# Side-chain swaps in a minibinder against primosomal replication protein N

The target is primosomal replication protein N from Pseudomonadota.

Target sequence: MTETGFNQLHLDARIAELLPLRRTPAGVLVATCGLTHESKQMEAGMLRDVSVELQAVAVGELAGMLASAAPGMRIRVAGFLAAKSLRSRAPVLHLSKIEFLEGNENGVQQEVCKEKG

Starting binder: SNLSPAERREKERMVRELKVDIAILQMMIGVTEDNIRDLARAMAAETSGRRLAAKQQEMRWLLRRLSNLKRYLEEHKTVKAELEAELA

Predicted structure:
């Protein structure tokens, strides 16, 4: 029996760059975008501003959802982190969930992993 | 096989890409299975009808996602094996 190590990230972010859709050699859709995150977090009793940029990738139906988005949109995502490539250890978030936080700047929470499909 | 040097290099690149894709798909399958397990526990503990209905919809989505990921994985393995045979 093979155990899978825990590797899950949840993040509220804005879509930055959204690269054109591509297909893997096996024909599966892949979408790649940049995510930017800014928040205030309590750490060791001190409130600090946090800013991070992270590349995200989605495959299959999630790729279609991400490709229908636009830069600047707010999203809530979940996924796992992996290195970008054998040549780069930069982290990439491989998406398992996308929730679009449409409407106002406060980001209305919606219980939806996928609405279109 | 009598691939040109350019053809051979391109197919070798595709195999390297497929190896990465397969590893990613295997990890996504594992995370999805973990999420399903966690959601099942949350559903068993849920006392609100509204929240339970939302979790049930999420479970249907996760189960469909898992099925798709497993299919993608097999497709990638098949294409990789075909390319490897061409490169042999």
């Amino acid at each position: 029996m093979t155990e899978t190590g825990f590797n899950q990230l949840h993040l509220d972010a804005r879509i930055a760059e959204l690269l054109p859709l591509r297909r893997t050699p096996a024909g599966v859709l892949v979408a790649t975008c940049g995510l930017t995150h800014e928040s205030k977090q309590m750490e060791a009793g001190m409130l600090r501003d946090v800013s991070v940029e992270l590349q995200a990738v989605a495959v299959g139906e999630l790729a279609g959802m991400l490709a229908s988005a636009a830069p600047g949109m707010r999203i809530r995502v979940a996924g796992f982190l992996a290195a970008k490539s054998l040549r780069s250890r930069a982290p990439v978030l491989h998406l398992s969930k996308i929730e679009f936080l449409e409407g106002n700047e406060n980001g209305v929470q919606q219980e939806v992993c996928k609405e279109k499909g | 096989s009598n691939l040109s040097p350019a053809e051979r290099r391109e197919k070798e690149r595709m195999v390297r890409e497929l190896k990465v894709d397969i590893a990613i798909l295997q990890m996504m399958i594992g995370v999805t299975e973990d999420n399903i397990r966690d959601l099942a526990r949350a559903m068993a503990a849920e006392t609100s009808g509204r929240r339970l209905a939302a979790k049930q919809q999420e479970m249907r989505w996760l189960l469909r996602r898992l099925s798709n990921l497993k299919r993608y994985l097999e497709e990638h393995k098949t294409v990789k094996a075909e390319l490897e045979a061409e490169l042999a």

Every structure and binding outcome here is a computer prediction, not a measurement.

## 1. Glu17→Met

In the binder's first helix, Glu17 forms a salt bridge with target Arg22 and rests against Pro25. What happens with methionine there?

Predicted binding is weaker, so the starting design remains the parent, the best design so far. The variant cannot be placed reliably, but losing the charge that pairs with arginine is a plausible cause.

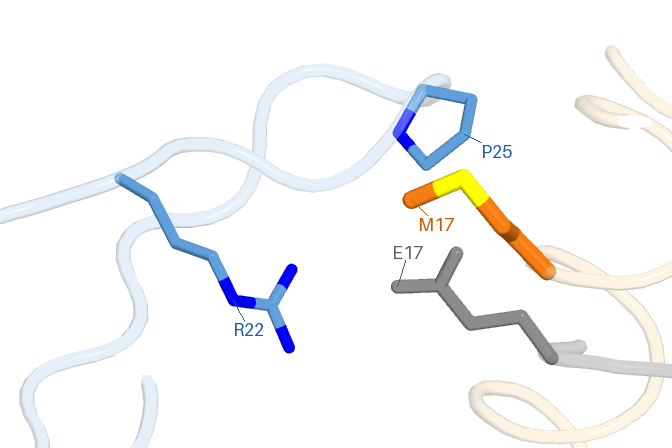
Glu17→Met near target Arg22 and Pro25, with the old side chain gray, the new one orange and target residues blue. Throughout, dashed lines are the polar contacts of just the one model drawn; a bond that most other predictions lack is treated as absent in the text.

## 2. His76→Asp

In the binder's second helix, His76 hydrogen-bonds to target Thr24 and nestles against it, Ala26 and Val28. How does aspartate fare?

The swap is predicted to impair binding and is dropped. No dependable pose emerges; a short, charged side chain probably suits this largely nonpolar patch poorly.

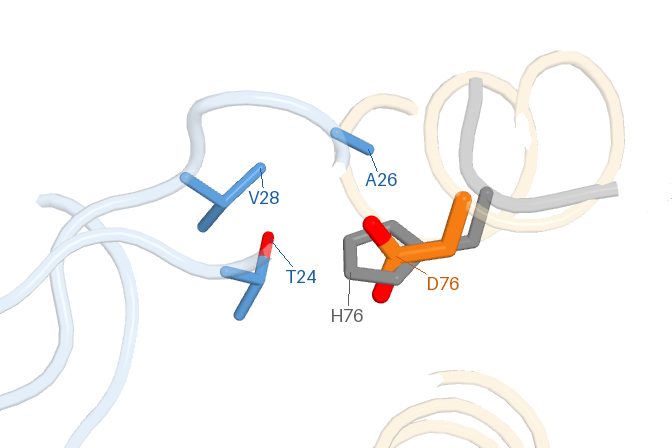
His76→Asp overlaid on the parent's pose, with target Thr24, Ala26 and Val28.

## 3. Arg65→Tyr

Binder Arg65, in the second helix, hydrogen-bonds to the backbone of target Val59 and Leu95 and touches Leu62. What does tyrosine do here?

The modelled interaction gets stronger, and Tyr65 joins the parent. It keeps the bond to Val59 and lies against target Glu61 and Leu62. Packing by the rigid ring may outweigh the lost bond to Leu95.

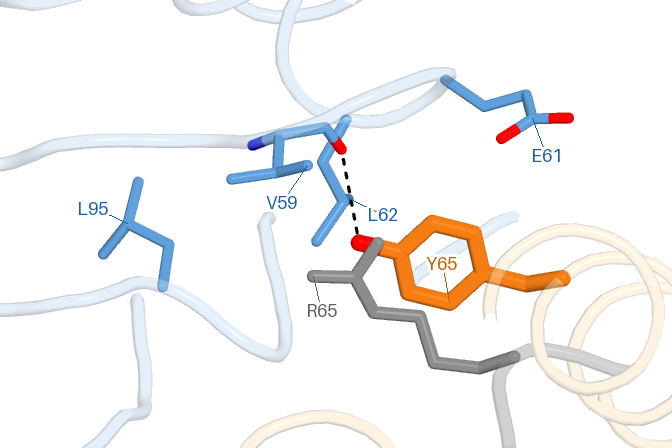
Arg65→Tyr with target Val59, Glu61, Leu62 and Leu95.

## 4. Tyr72→Ser

Two turns along, binder Tyr72 covers target Val28 and Gly60 and hydrogen-bonds to Glu61. What if serine supplies the hydroxyl?

Predicted binding is far weaker, and Tyr72 stays. The new arrangement is uncertain, but serine is presumably too short to cover that surface or reach the same partner.

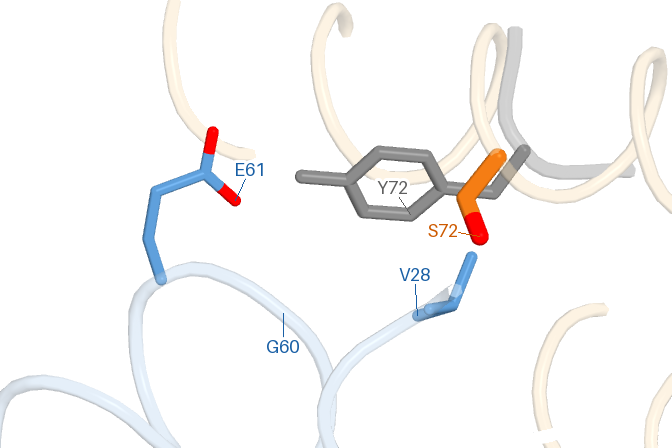
Tyr72→Ser overlaid on the parent's pose, with target Val28, Gly60 and Glu61.

## 5. Met28→Trp + Trp61→His

The binder's first-helix Met28 contacts target Phe80 and Leu95, while its second-helix Trp61 contacts target Leu62 and Met65. What follows when one grows and the other shrinks?

The pair is predicted to be very damaging and is discarded. No trustworthy pose results. Tryptophan may crowd its site, or histidine may offer too little nonpolar surface; this step cannot separate the two.

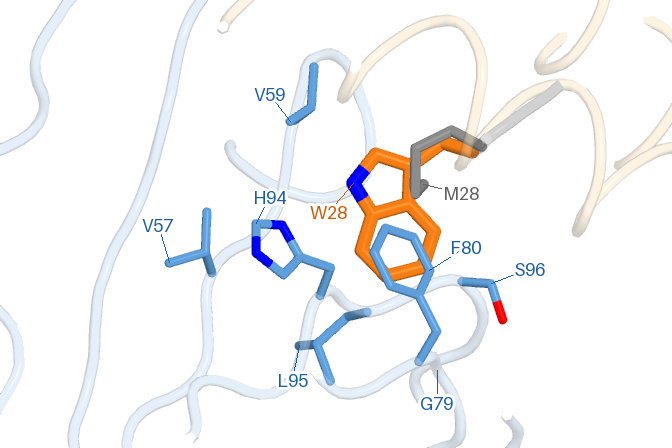
Met28→Trp overlaid on the parent's pose, near target Val59, Phe80 and Leu95.

## 6. Met27→Leu + Tyr65→Leu

Binder Met27, in the first helix, leans on target Phe80. Binder Tyr65 bonds to the target's Val59 backbone and touches Glu61 and Leu62. How do two leucines compare?

The modelled interaction gets weaker, so neither is kept. The geometry is unresolved. Leucine cannot make tyrosine's hydrogen bond, though altered packing at position 27 could also be responsible.

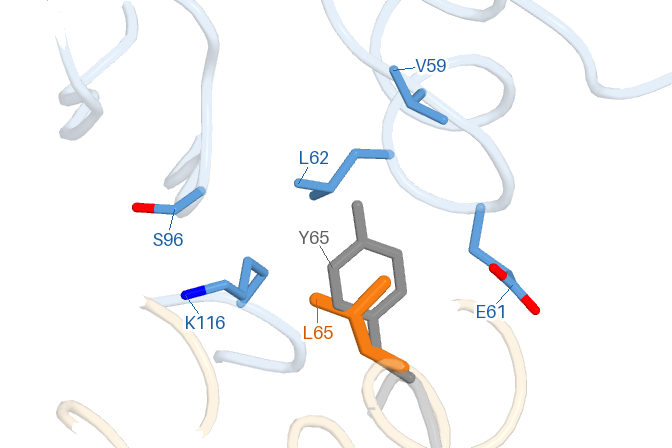
Tyr65→Leu overlaid on the parent's pose, near target Val59, Glu61 and Leu62.

## 7. Asn35→Gly

Asn35, in the binder's first helix, only grazes target Gln8, Ser96 and Lys97. Does removing its side chain matter?

Removal is predicted to be deleterious, and Asn35 stays. The variant has no reliable placement, and such light contacts explain little. Glycine's flexibility may destabilize the helix.

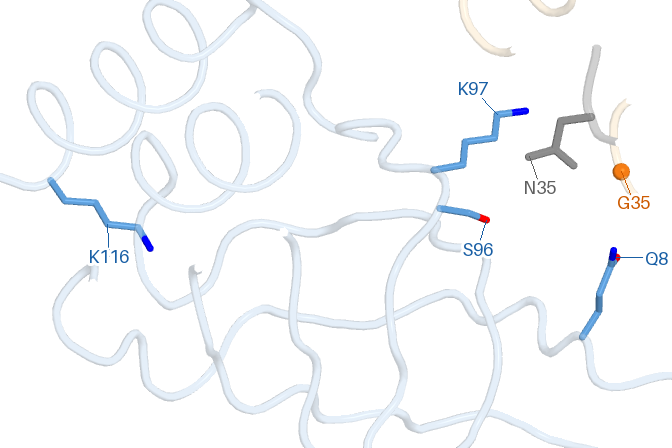
Asn35→Gly near target Gln8, Ser96 and Lys97.

## 8. Leu62→Gln

The binder's own Leu62, in the second helix, makes no lasting contact with the target. What does a polar replacement change?

The swap is predicted to be neutral and is not carried forward. Gln62 brushes target Ser96 and Lys97, apparently too lightly to matter.

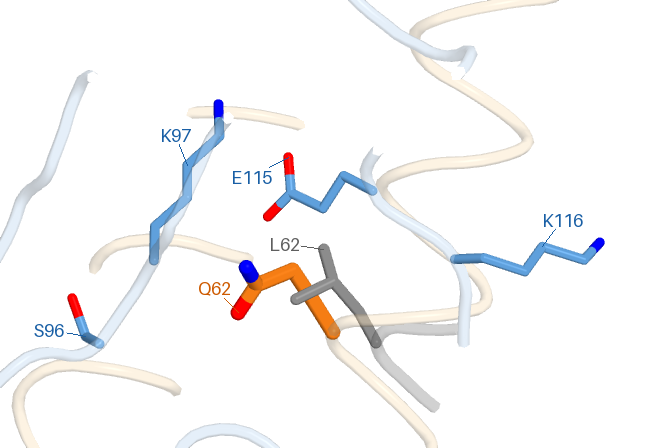
Leu62→Gln near target Ser96 and Lys97.

## 9. His76→Asp

Binder His76 still bonds to target Thr24 and touches Ala26 and Val28. How does aspartate fare now that the parent carries Tyr65?

Predicted binding is much weaker, and histidine stays. Again the pose is uncertain, and again the likely cost is trading a well-packed ring for a small charged group.

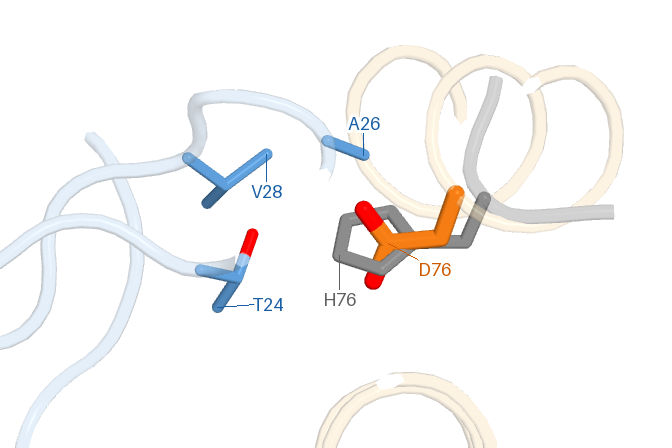
His76→Asp overlaid on the parent's pose, beside target Thr24, Ala26 and Val28.

## 10. Glu17→Leu

In this parent, binder Glu17 touches target Pro25 without a salt bridge to Arg22. Would leucine suit that nonpolar neighbour?

Leucine is predicted to impair binding and is set aside. Its contacts cannot be assigned reliably. Glutamate may still offer a longer-range attraction to Arg22.

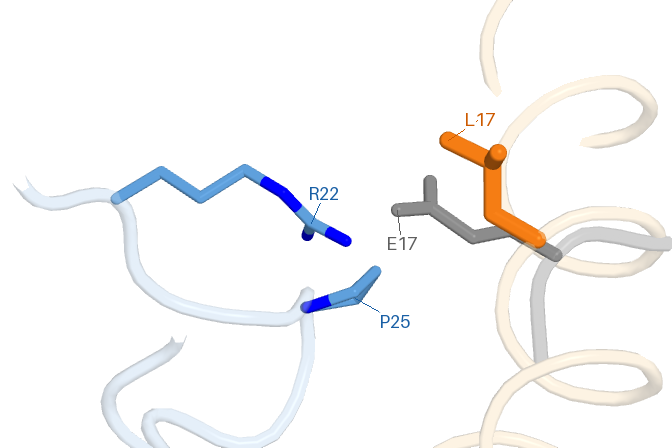
Glu17→Leu with target Arg22 and Pro25.

## 11. Asn35→Tyr

Binder Asn35 skims target Gln8, Ser96 and Lys97. What comes of putting a large ring there?

The modelled interaction gets far weaker, and the parent stands. No clear pose emerges, though crowding is plausible. Together with the glycine result, this suggests a preference for a modest polar side chain.

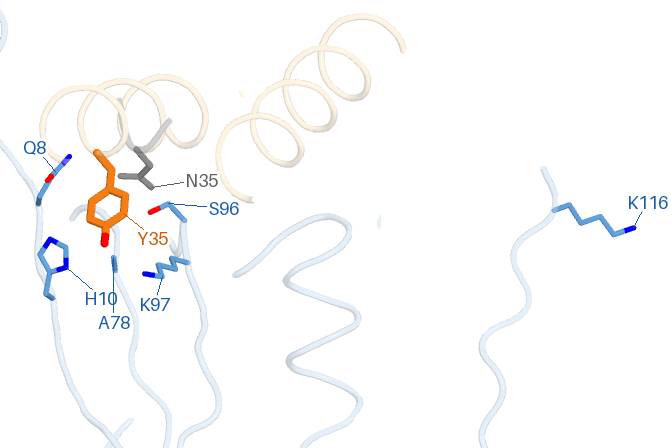
Asn35→Tyr near target Gln8, His10, Ser96 and Lys97.

## 12. Glu17→Leu + His76→Leu

Binder Glu17 meets target Pro25, and binder His76 bonds to target Thr24 beside Ala26 and Val28. What if both become leucine?

The combination is predicted to be highly deleterious and is dropped. Its structure is uncertain. Glu17→Leu alone costs less, suggesting that replacing His76 adds harm, perhaps through the lost hydrogen bond.

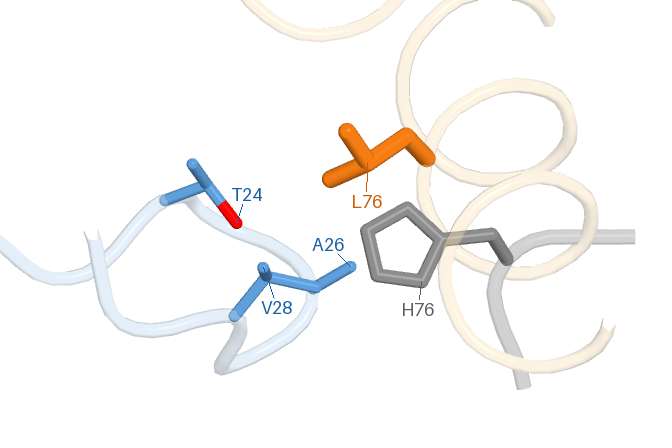
His76→Leu with target Thr24, Ala26 and Val28.

## 13. Ile24→His + Val79→Trp

The binder's first-helix Ile24 sits against target His94, and its second-helix Val79 against target Ala26. How do aromatic rings serve at both sites?

Predicted binding is far weaker, and neither swap survives. The complex cannot be modelled with confidence. Tryptophan may be too bulky or histidine too polar, and neither is tested alone.

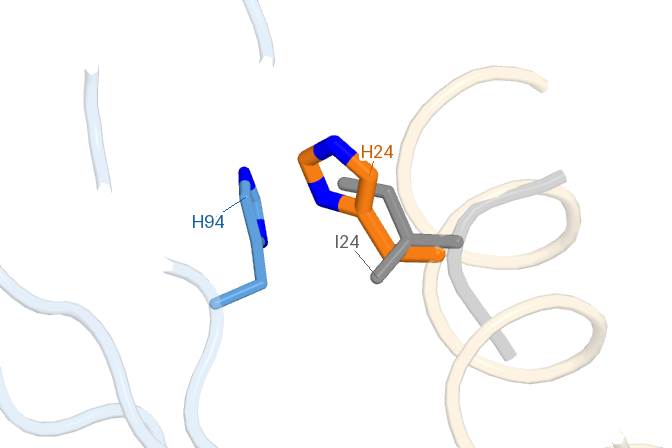
Ile24→His overlaid on the parent's pose, with target His94.

## 14. Glu17→Val

Binder Glu17 still rests on target Pro25. What about the compact valine?

This swap is predicted to be damaging, so Glu17 remains. Val17 keeps the Pro25 contact, so the contacts do not explain the loss. Methionine, leucine and valine all fall short, which points to a role for charge or polarity.

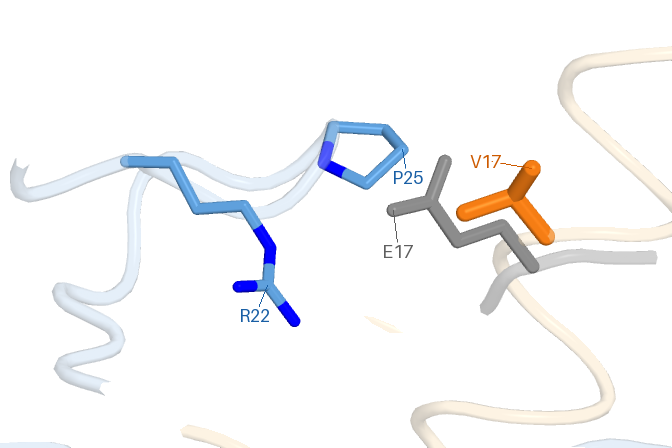
Glu17→Val with target Arg22 and Pro25.

## 15. Glu75→Arg

Glu75, in the binder's second helix, hardly reaches target Ala26. What does reversing its charge do?

The reversal is predicted to be tolerated, with no clear gain, and is not kept. Arg75 settles against Ala26, but that contact seems to add little.

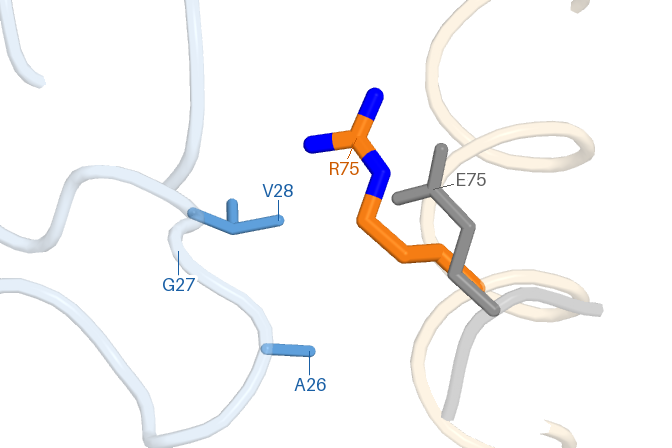
Glu75→Arg with target Ala26, Gly27 and Val28.

## 16. Asp38→His

Asp38, in the binder's first helix, has no consistent partner on the target. Does histidine make a difference?

Predicted binding is far stronger, and His38 enters the parent. It hydrogen-bonds to the backbone of target Thr4 and packs against Phe6, and the pose shifts. Binder Asn35 now meets target Phe6 and bonds to the Asn7 backbone, while binder Arg64 gains a salt bridge with target Glu61.

In exchange, binder Ile24 leaves target His94, binder Trp61 leaves target Leu62, and binder Tyr65 loses its bond to target Val59. The gain probably reflects this whole rearrangement, which engages the target's N-terminal loop.

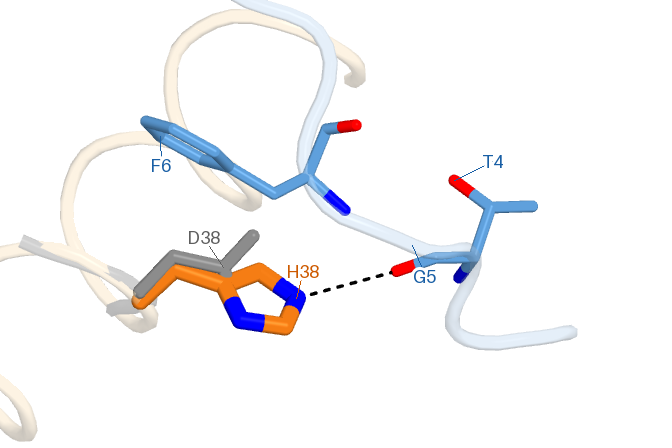
Asp38→His with the old binder overlaid on the new pose, beside target Thr4, Gly5 and Phe6.

## 17. Ile24→Glu + Gln57→Asp

Neither Ile24 nor the binder's second-helix Gln57 now holds a steady target contact. What happens when both become acidic?

The pair is predicted to be beneficial, and both swaps are carried forward. Asp57 forms a salt bridge with target Lys97, while binder Glu24 just brushes target His94. Charge pairing is a plausible explanation, but neither swap is isolated.

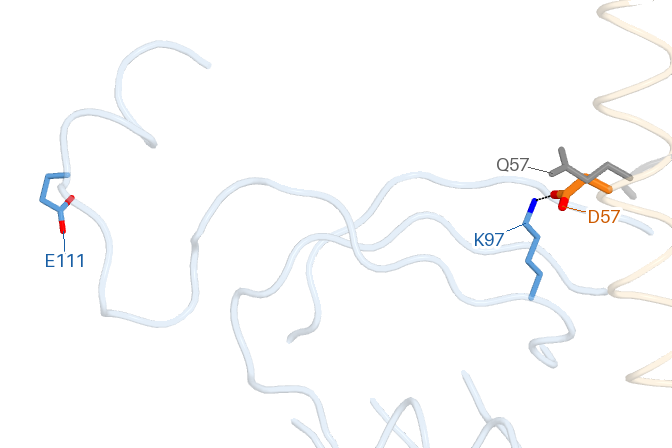
Gln57→Asp with target Lys97 and Glu111.

## 18. Glu24→Gln

Binder Glu24 makes only glancing contact with target His94. Does its charge matter?

Predicted binding is about the same, so the parent keeps Glu24. Gln24 touches His94 just as lightly, suggesting that the charge contributes little.

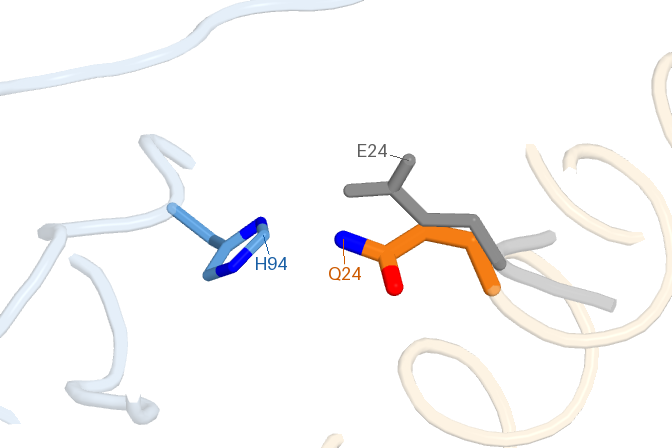
Glu24→Gln with target His94.

## What the target wants

The best design carries Ile24→Glu + Asp38→His + Gln57→Asp + Arg65→Tyr. Its predicted binding is far stronger than the starting binder's, and its interface is modelled with confidence.

Final sequence: SNLSPAERREKERMVRELKVDIAELQMMIGVTEDNIRHLARAMAAETSGRRLAAKQDEMRWLLRYLSNLKRYLEEHKTVKAELEAELA

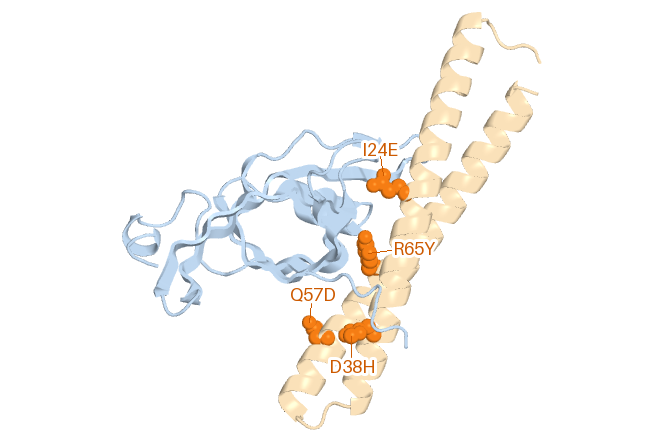
The final complex, with the target pale blue, the binder pale orange and side chains that differ from the start as orange spheres.

The predictions favor rings along the binder's second helix: Tyr65 against target Leu62, Leu95 and Ser96; Tyr72 over target Val28, Val59 and Gly60; and His76 hydrogen-bonded to target Thr24. Complementary charges accompany them, with binder Asp57 facing target Lys97 and binder Arg64 facing target Glu61.

On the first helix, they favor His38 and Asn35 against target Phe6, and glutamate at binder position 17 near target Pro25. Binder Met27, Met28 and Val31 give target Phe80 nonpolar cover, though their individual contributions are untested.

The predictions disfavor nonpolar replacements at binder position 17, glycine or tyrosine at 35, serine at 72, and aspartate or probably leucine at 76. The peripheral positions 62 and 75 appear more forgiving.